# Design review: a minibinder against the GreA/GreB C-terminal domain

The target was the C-terminal domain of a GreA/GreB transcription elongation factor from Owenweeksia hongkongensis.

Target sequence: MNKKELFENLNSILENKISILKEAFAEKREDLLSESKSTAGDKHETGRAMIQLEQEKLSSQLVQLQKQRDMLIRINPKKQCNTVQMGALVETDKGAYFISTGLGQIKHEGSLIFAIAPTSPVAQAMLGKSVNDTFEFNSTKQTIHSIA

Starting binder sequence: MSEEELKKAAKEGLNKFKYSEGAKEMSAEIIAYEALANVINNDPKYKKYKKEIIKILKKYAKEWLEEEKNQ

Backbone model:
Amino acid sequence: MNKKELFENLNSILENKISILKEAFAEKREDLLSESKSTAGDKHETGRAMIQLEQEKLSSQLVQLQKQRDMLIRINPKKQCNTVQMGALVETDKGAYFISTGLGQIKHEGSLIFAIAPTSPVAQAMLGKSVNDTFEFNSTKQTIHSIA
Amino acid sequence: MSEEELKKAAKEGLNKFKYSEGAKEMSAEIIAYEALANVINNDPKYKKYKKEIIKILKKYAKEWLEEEKNQ
């Protein structure tokens, strides 16, 4: 499994998410400007409030995605990891995990990989461990087969 | 492209997002936009169907969040 290609795929996913939320934010801003130019009565103030709330949710999520991207780019995908740590690609008898950001389930080269933050419960169960160590999560025991 | 194919792609994108940390605490709208990114990243051909897919995703995300609250 090629960690550099996985890392590039994760960067692409984050860039797509950021682009999509920026487009959604721009559309809400256009809607808000149309409401302001209308100058209709109280009925339109309720509509403006809903659009502004949606903008705030989009902006907050966009900030979080940008923080995830900033953290991801600090990973050196060429570094070989010998223990489970930030930037490690961990393969077990039950699945594959990339300790990076909590992007969730990723399809890469026909395989499913879980992008997980080091703070997540499943990452905490395996941090610091080495090849052939075991860990338990959700009553399921897993054995680490490789770390890259 | 058929509506059933778009629905399948939307479900796959949402299912991948469900494993994201904090997904249950997001609004259905945010979940839908993030899942749309998964759909397009998996296969860029869906980019031209963004408006159709986002409508499907908003419905599925709302249904998923309601199921989670009832459990």

All structures and binding changes described here were predicted by computation, and none was measured.

## Round 1: Glu34Thr

Binder Glu34, on helix 2, formed a salt bridge and a backbone hydrogen bond with target Lys17, hydrogen-bonded to Gln61 and rested against Leu65. The binder bearing Glu34Thr was predicted to engage the target far less tightly than the baseline, which remained the starting design. No reliable pose emerged, perhaps because threonine is too short to reach Lys17.

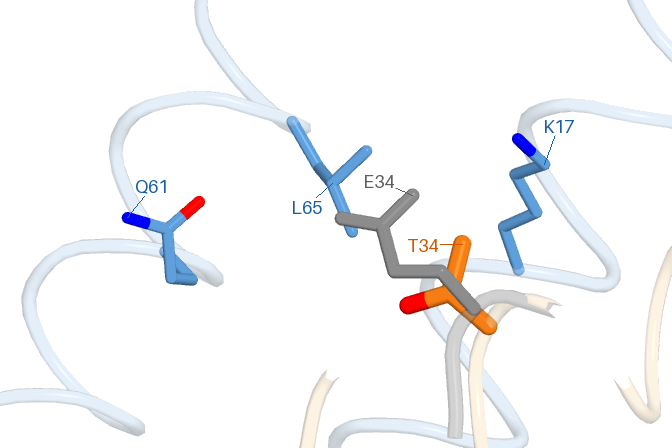
Glu34Thr, with the old side chain in gray, the new one in orange, and target Lys17, Gln61 and Leu65 in blue. These views use one predicted model apiece and draw its polar contacts as dashes; the discussion ignores those that don't recur across predictions.

## Round 2: Glu34Asp

Aspartate shortened the same binder side chain, facing target Lys17, Gln61 and Leu65, while keeping its charge. Judged against the baseline, Glu34Asp conferred little change in predicted binding and was not kept. Asp34 retained the salt bridge but lost Gln61 and Leu65, while binder Asn38 gained a hydrogen bond to Lys17. This suggested that the lysine was the more important partner.

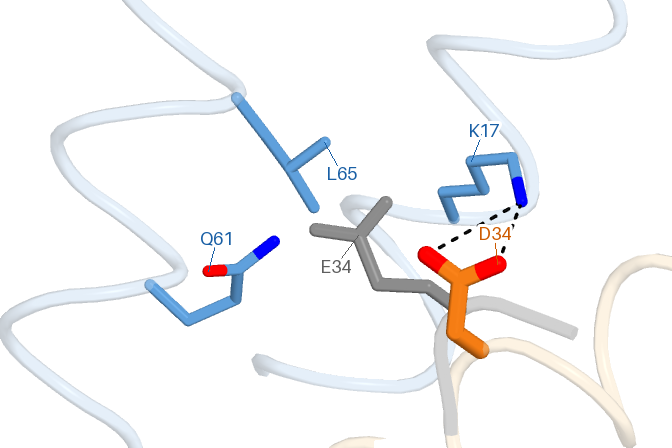
Glu34Asp beside target Lys17, Gln61 and Leu65.

## Round 3: Ser20Leu and Tyr33Ile

Binder Ser20, in a loop, hydrogen-bonded to the backbone of target Leu103, and binder Tyr33, on helix 2, covered target Ile20, Ala24 and Leu58. Versus the baseline, the pair bound far worse in the model and was dropped. The binder could not be placed with confidence. Crowding by leucine and loss of the aromatic ring were both plausible causes, but could not be separated.

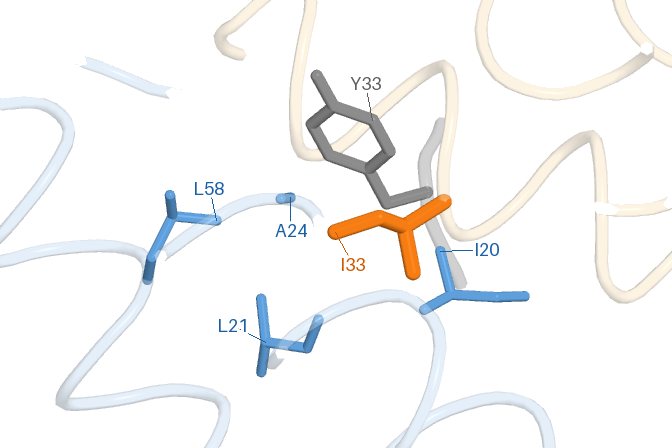
Tyr33Ile with target Ile20, Leu21, Ala24 and Leu58.

## Round 4: Asn38Ser and Asn41Gln

On binder helix 2, Asn38 only grazed target Ile13 and Lys17, while Asn41 hydrogen-bonded to target Ser12 and Asn16 and touched Ile13. With both edits made, the binder was expected to bind about equally well, so the baseline stood. Ser38 had no lasting contact and Gln41 kept only Ile13. The lost hydrogen bonds were probably minor, or offset by a new backbone hydrogen bond between binder Ala37 and target Asn16.

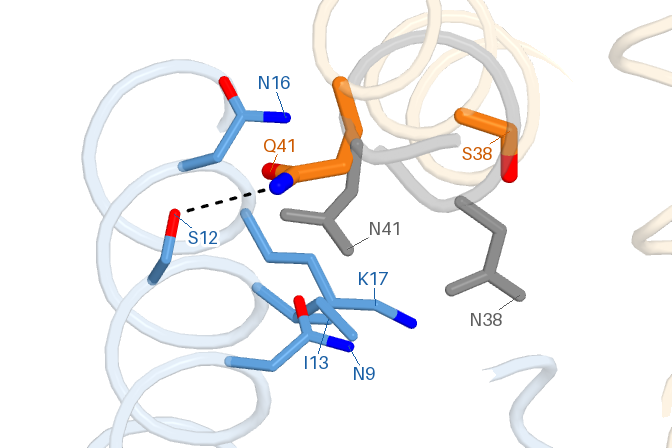
Asn38Ser and Asn41Gln near target Asn9, Ser12, Ile13, Asn16 and Lys17.

## Round 5: Glu21Asn

Binder loop residue Glu21 made only glancing contact with target Gly102, Ala117 and Thr119. For the Glu21Asn variant, predicted binding was worse than the baseline's, and the edit was discarded. No dependable pose was found, and glutamate's sparse contacts did not explain the loss.

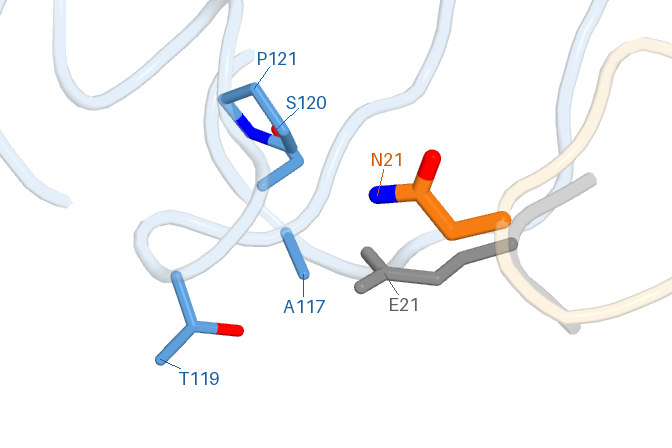
Glu21Asn, laid onto the earlier design's pose, near target Ala117, Thr119, Ser120 and Pro121.

## Round 6: Ser20Ala

This edit removed the hydroxyl from binder Ser20, which hydrogen-bonded to the backbone of target Leu103. The binder bearing Ser20Ala was predicted to engage the target far more tightly and became the baseline. Ala20 packed against Leu103, and binder Tyr33 picked up target Leu21, although binder Ile30 lost target Lys57. A methyl group probably suited the nonpolar leucine better than a hydroxyl, which is costly to strip of water.

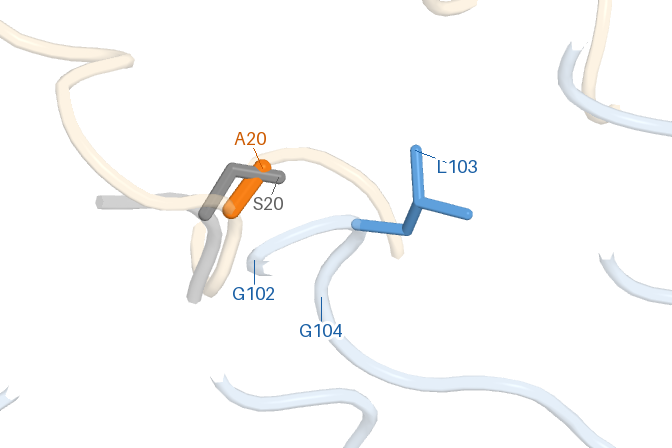
Ser20Ala beside target Gly102, Leu103 and Gly104.

## Round 7: Met26Ala

Binder Met26, in the loop before helix 2, only brushed target Gln61. Judged against the baseline, Met26Ala conferred diminished predicted binding and was set aside. Ala26 made no steady contact, and elsewhere binder Lys16 lost target Gln105 while binder Tyr19 lost target Phe114. Methionine may therefore have helped hold helix 1 in position against the target's strands.

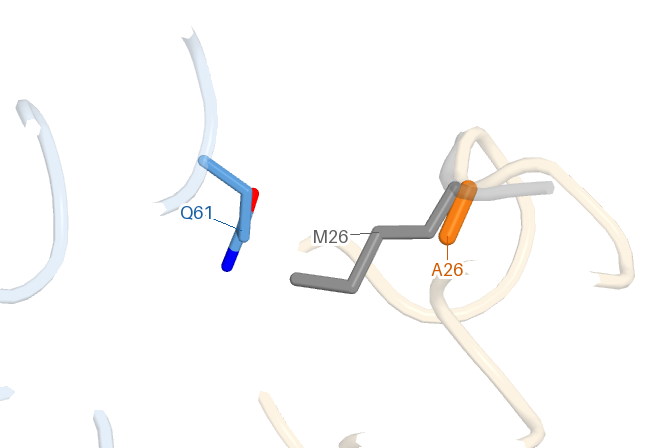
Met26Ala near target Gln61.

## Round 8: Glu29His

Binder Glu29, on helix 2, formed a salt bridge with target Lys28 but also lay near the like-charged target Glu54. Versus the baseline, Glu29His bound far worse in the prediction and was rejected. The complex had no trustworthy pose. Losing the attraction to Lys28 was one possible cause, and a poor fit of the histidine ring was another.

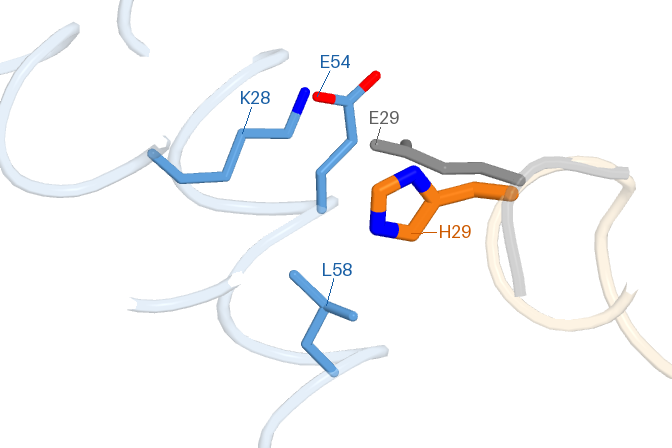
Glu29His, laid onto the earlier design's pose, with target Lys28, Glu54 and Leu58.

## Round 9: Ile30Val

Binder Ile30, on helix 2, sat against target Leu58 and Gln61. With valine there, the binder was expected to bind about as well as the baseline, and isoleucine stayed. Val30 touched both residues and target Lys57, while several neighboring contacts shifted. Either branched nonpolar side chain apparently covered this patch adequately.

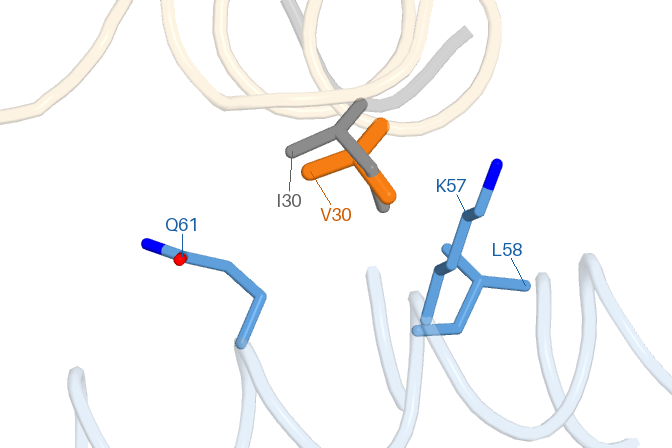
Ile30Val with target Lys57, Leu58 and Gln61.

## Round 10: Tyr33Lys and Leu36Tyr

Binder Tyr33 lay across target Ile20, Leu21, Ala24 and Leu58, and binder Leu36, a turn along the helix, also touched Ile20. For the double variant, computed binding was far worse than the baseline's, and neither edit was kept. No convincing pose remained. Lysine would put a charge on a nonpolar patch and tyrosine might crowd its edge, but neither edit was tested alone.

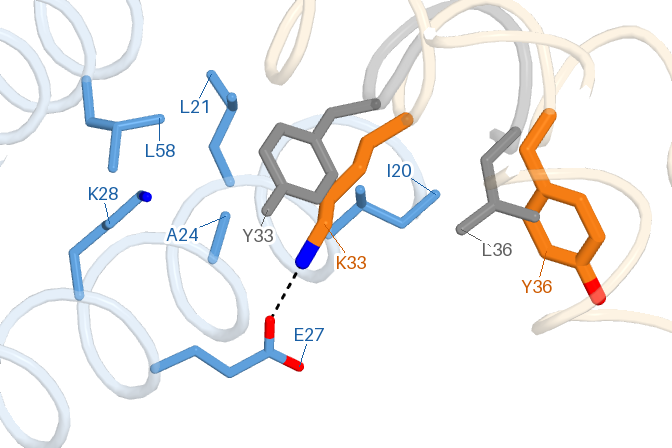
Tyr33Lys and Leu36Tyr with target Ile20, Leu21, Ala24, Glu27, Lys28 and Leu58.

## Round 11: Glu34Ser

Binder Glu34 still paired with target Lys17 and hydrogen-bonded to Gln61. The binder bearing Glu34Ser was predicted to engage the target far less tightly than the baseline, so glutamate stayed. As with threonine, the pose was uncertain, again suggesting that a short hydroxyl side chain could not partner Lys17.

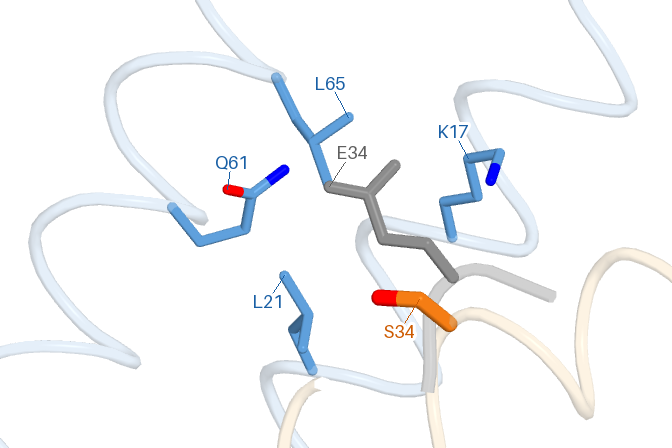
Glu34Ser near target Lys17, Leu21, Gln61 and Leu65.

## Round 12: Lys16Met

Binder Lys16, on helix 1, leaned on target Gln105, and their backbones shared a hydrogen bond. Judged against the baseline, Lys16Met conferred greatly improved predicted binding and was carried forward. Met16 kept both interactions and also reached target Ile106, Lys107 and Leu112, while binder Glu12 gained a salt bridge to Lys107. The flexible, uncharged side chain likely fitted the nonpolar strand surface and removed repulsion from Lys107.

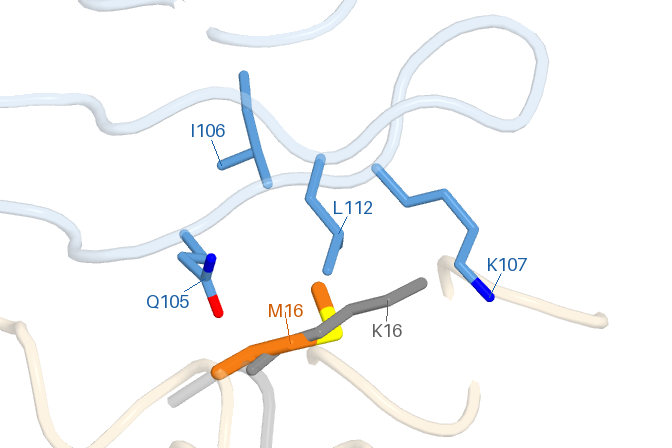
Lys16Met with target Gln105, Ile106, Lys107 and Leu112.

## Round 13: Glu34Gln

Glutamine kept the length but removed the charge of binder Glu34, the partner of target Lys17 and Gln61. Versus the baseline, Glu34Gln bound about equally well in the model and was not adopted. Gln34 hydrogen-bonded to both residues. Together with the aspartate result, this implied that a polar group able to reach Lys17 mattered more than charge.

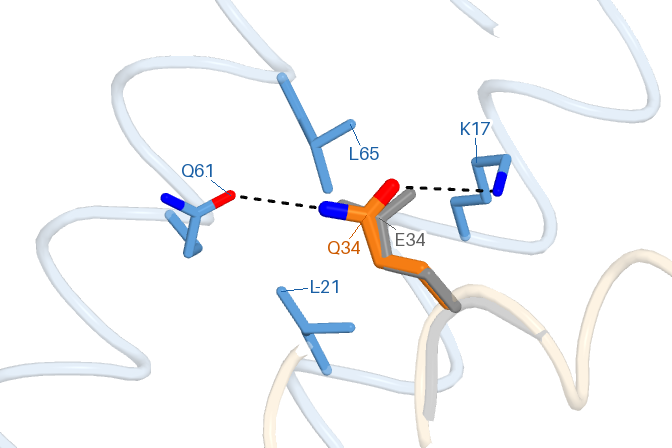
Glu34Gln near target Lys17, Leu21, Gln61 and Leu65.

## Round 14: Phe17Gly and Asn38Ile

Binder Phe17, on helix 1, and Asn38, on helix 2, each only skimmed target Lys17. With both edits made, the binder was expected to bind better, and it became the baseline. Gly17 had no steady contact, whereas Ile38 packed against the lysine, and binder Asn41 gained hydrogen bonds to target Asn9 and Ser12. Isoleucine may have suited the lysine's hydrocarbon stem, or removing the ring may have let the helices settle. Neither edit could be credited alone.

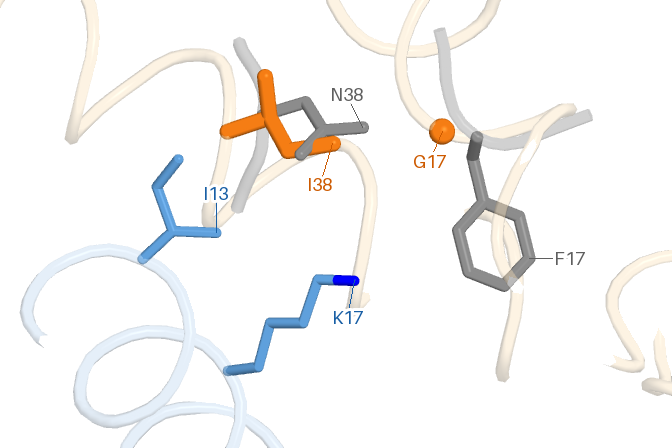
Phe17Gly and Asn38Ile with target Ile13 and Lys17.

## Round 15: Ala20Asn

Binder Ala20 rested on target Leu103. For the Ala20Asn variant, predicted binding was worse than the baseline's, and alanine was retained. Asn20 still touched Leu103, but the backbone hydrogen bond between binder Met16 and target Gln105 disappeared. A larger, polar residue probably fitted poorly here and disturbed the adjoining helix.

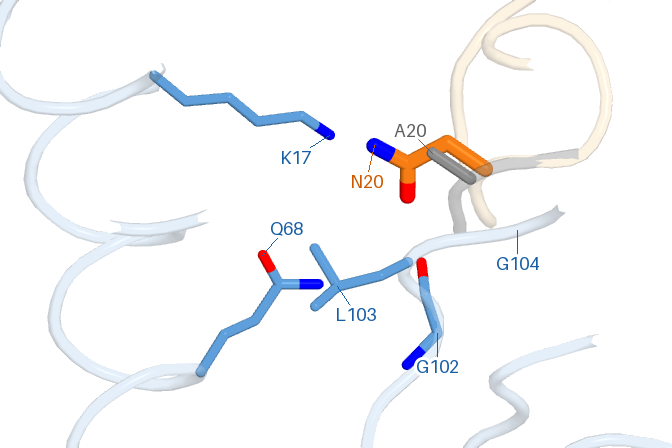
Ala20Asn with target Lys17, Gln68, Gly102, Leu103 and Gly104.

## Round 16: Ile56Leu

Binder Ile56, on helix 3, had no lasting contact with the target. The binder bearing Ile56Leu was predicted to engage the target about as tightly as the baseline, which stayed unchanged. Leu56 was likewise away from the interface, where a conservative swap presumably mattered little.

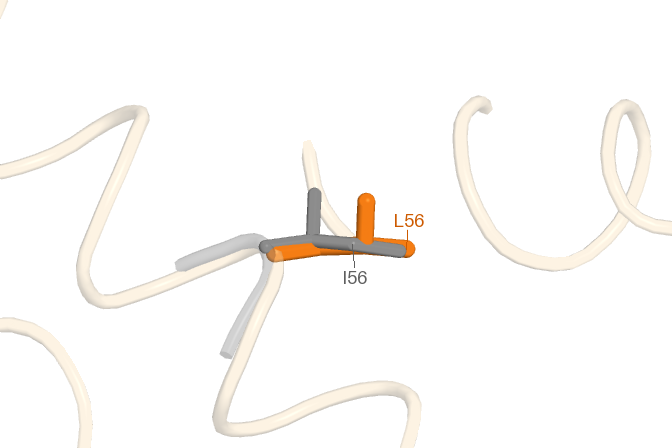
Ile56Leu, with no target residue close enough to be drawn.

## The final design and what the predictions favored

The best design carried Lys16Met, Phe17Gly, Ser20Ala and Asn38Ile. It was predicted to bind far better than the start, with a confidently modelled interface.

Final binder sequence: MSEEELKKAAKEGLNMGKYAEGAKEMSAEIIAYEALAIVINNDPKYKKYKKEIIKILKKYAKEWLEEEKNQ

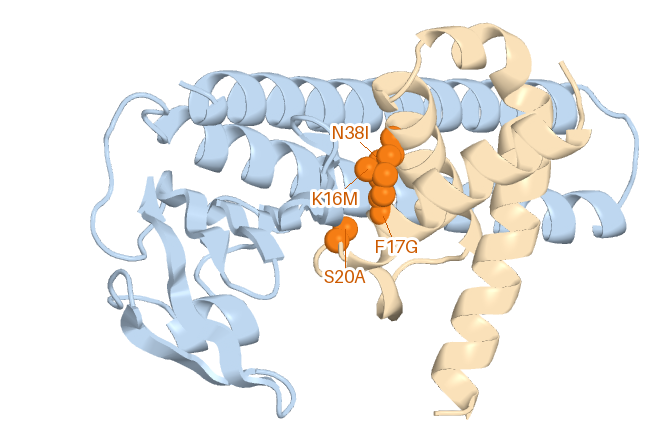
The whole final complex, with the target in pale blue, the binder in pale orange and side chains that differ from the start as orange spheres.

Along the target's strands and adjoining loop, the predictions favored nonpolar side chains: methionine at binder position 16, against target Ile106 and Leu112, and a small alanine at position 20, against target Leu103. Binder Tyr19 and Glu12 added contacts with target Phe114 and Lys107, respectively, but were never varied.

Against the target's helices, they favored isoleucine or valine at binder position 30 and glutamate, aspartate or glutamine at 34, facing target Lys17. They also supported keeping binder Tyr33 and Leu36 over the patch around target Ile20, and combining binder Gly17 with Ile38, although these positions were tested only in double edits.

The predictions disfavored serine or threonine at binder position 34, serine or asparagine at 20, lysine at 16 and histidine in place of Glu29. They also argued for caution with binder Glu21 and Met26, whose replacement lowered predicted binding even though both had scarcely touched the target when edited.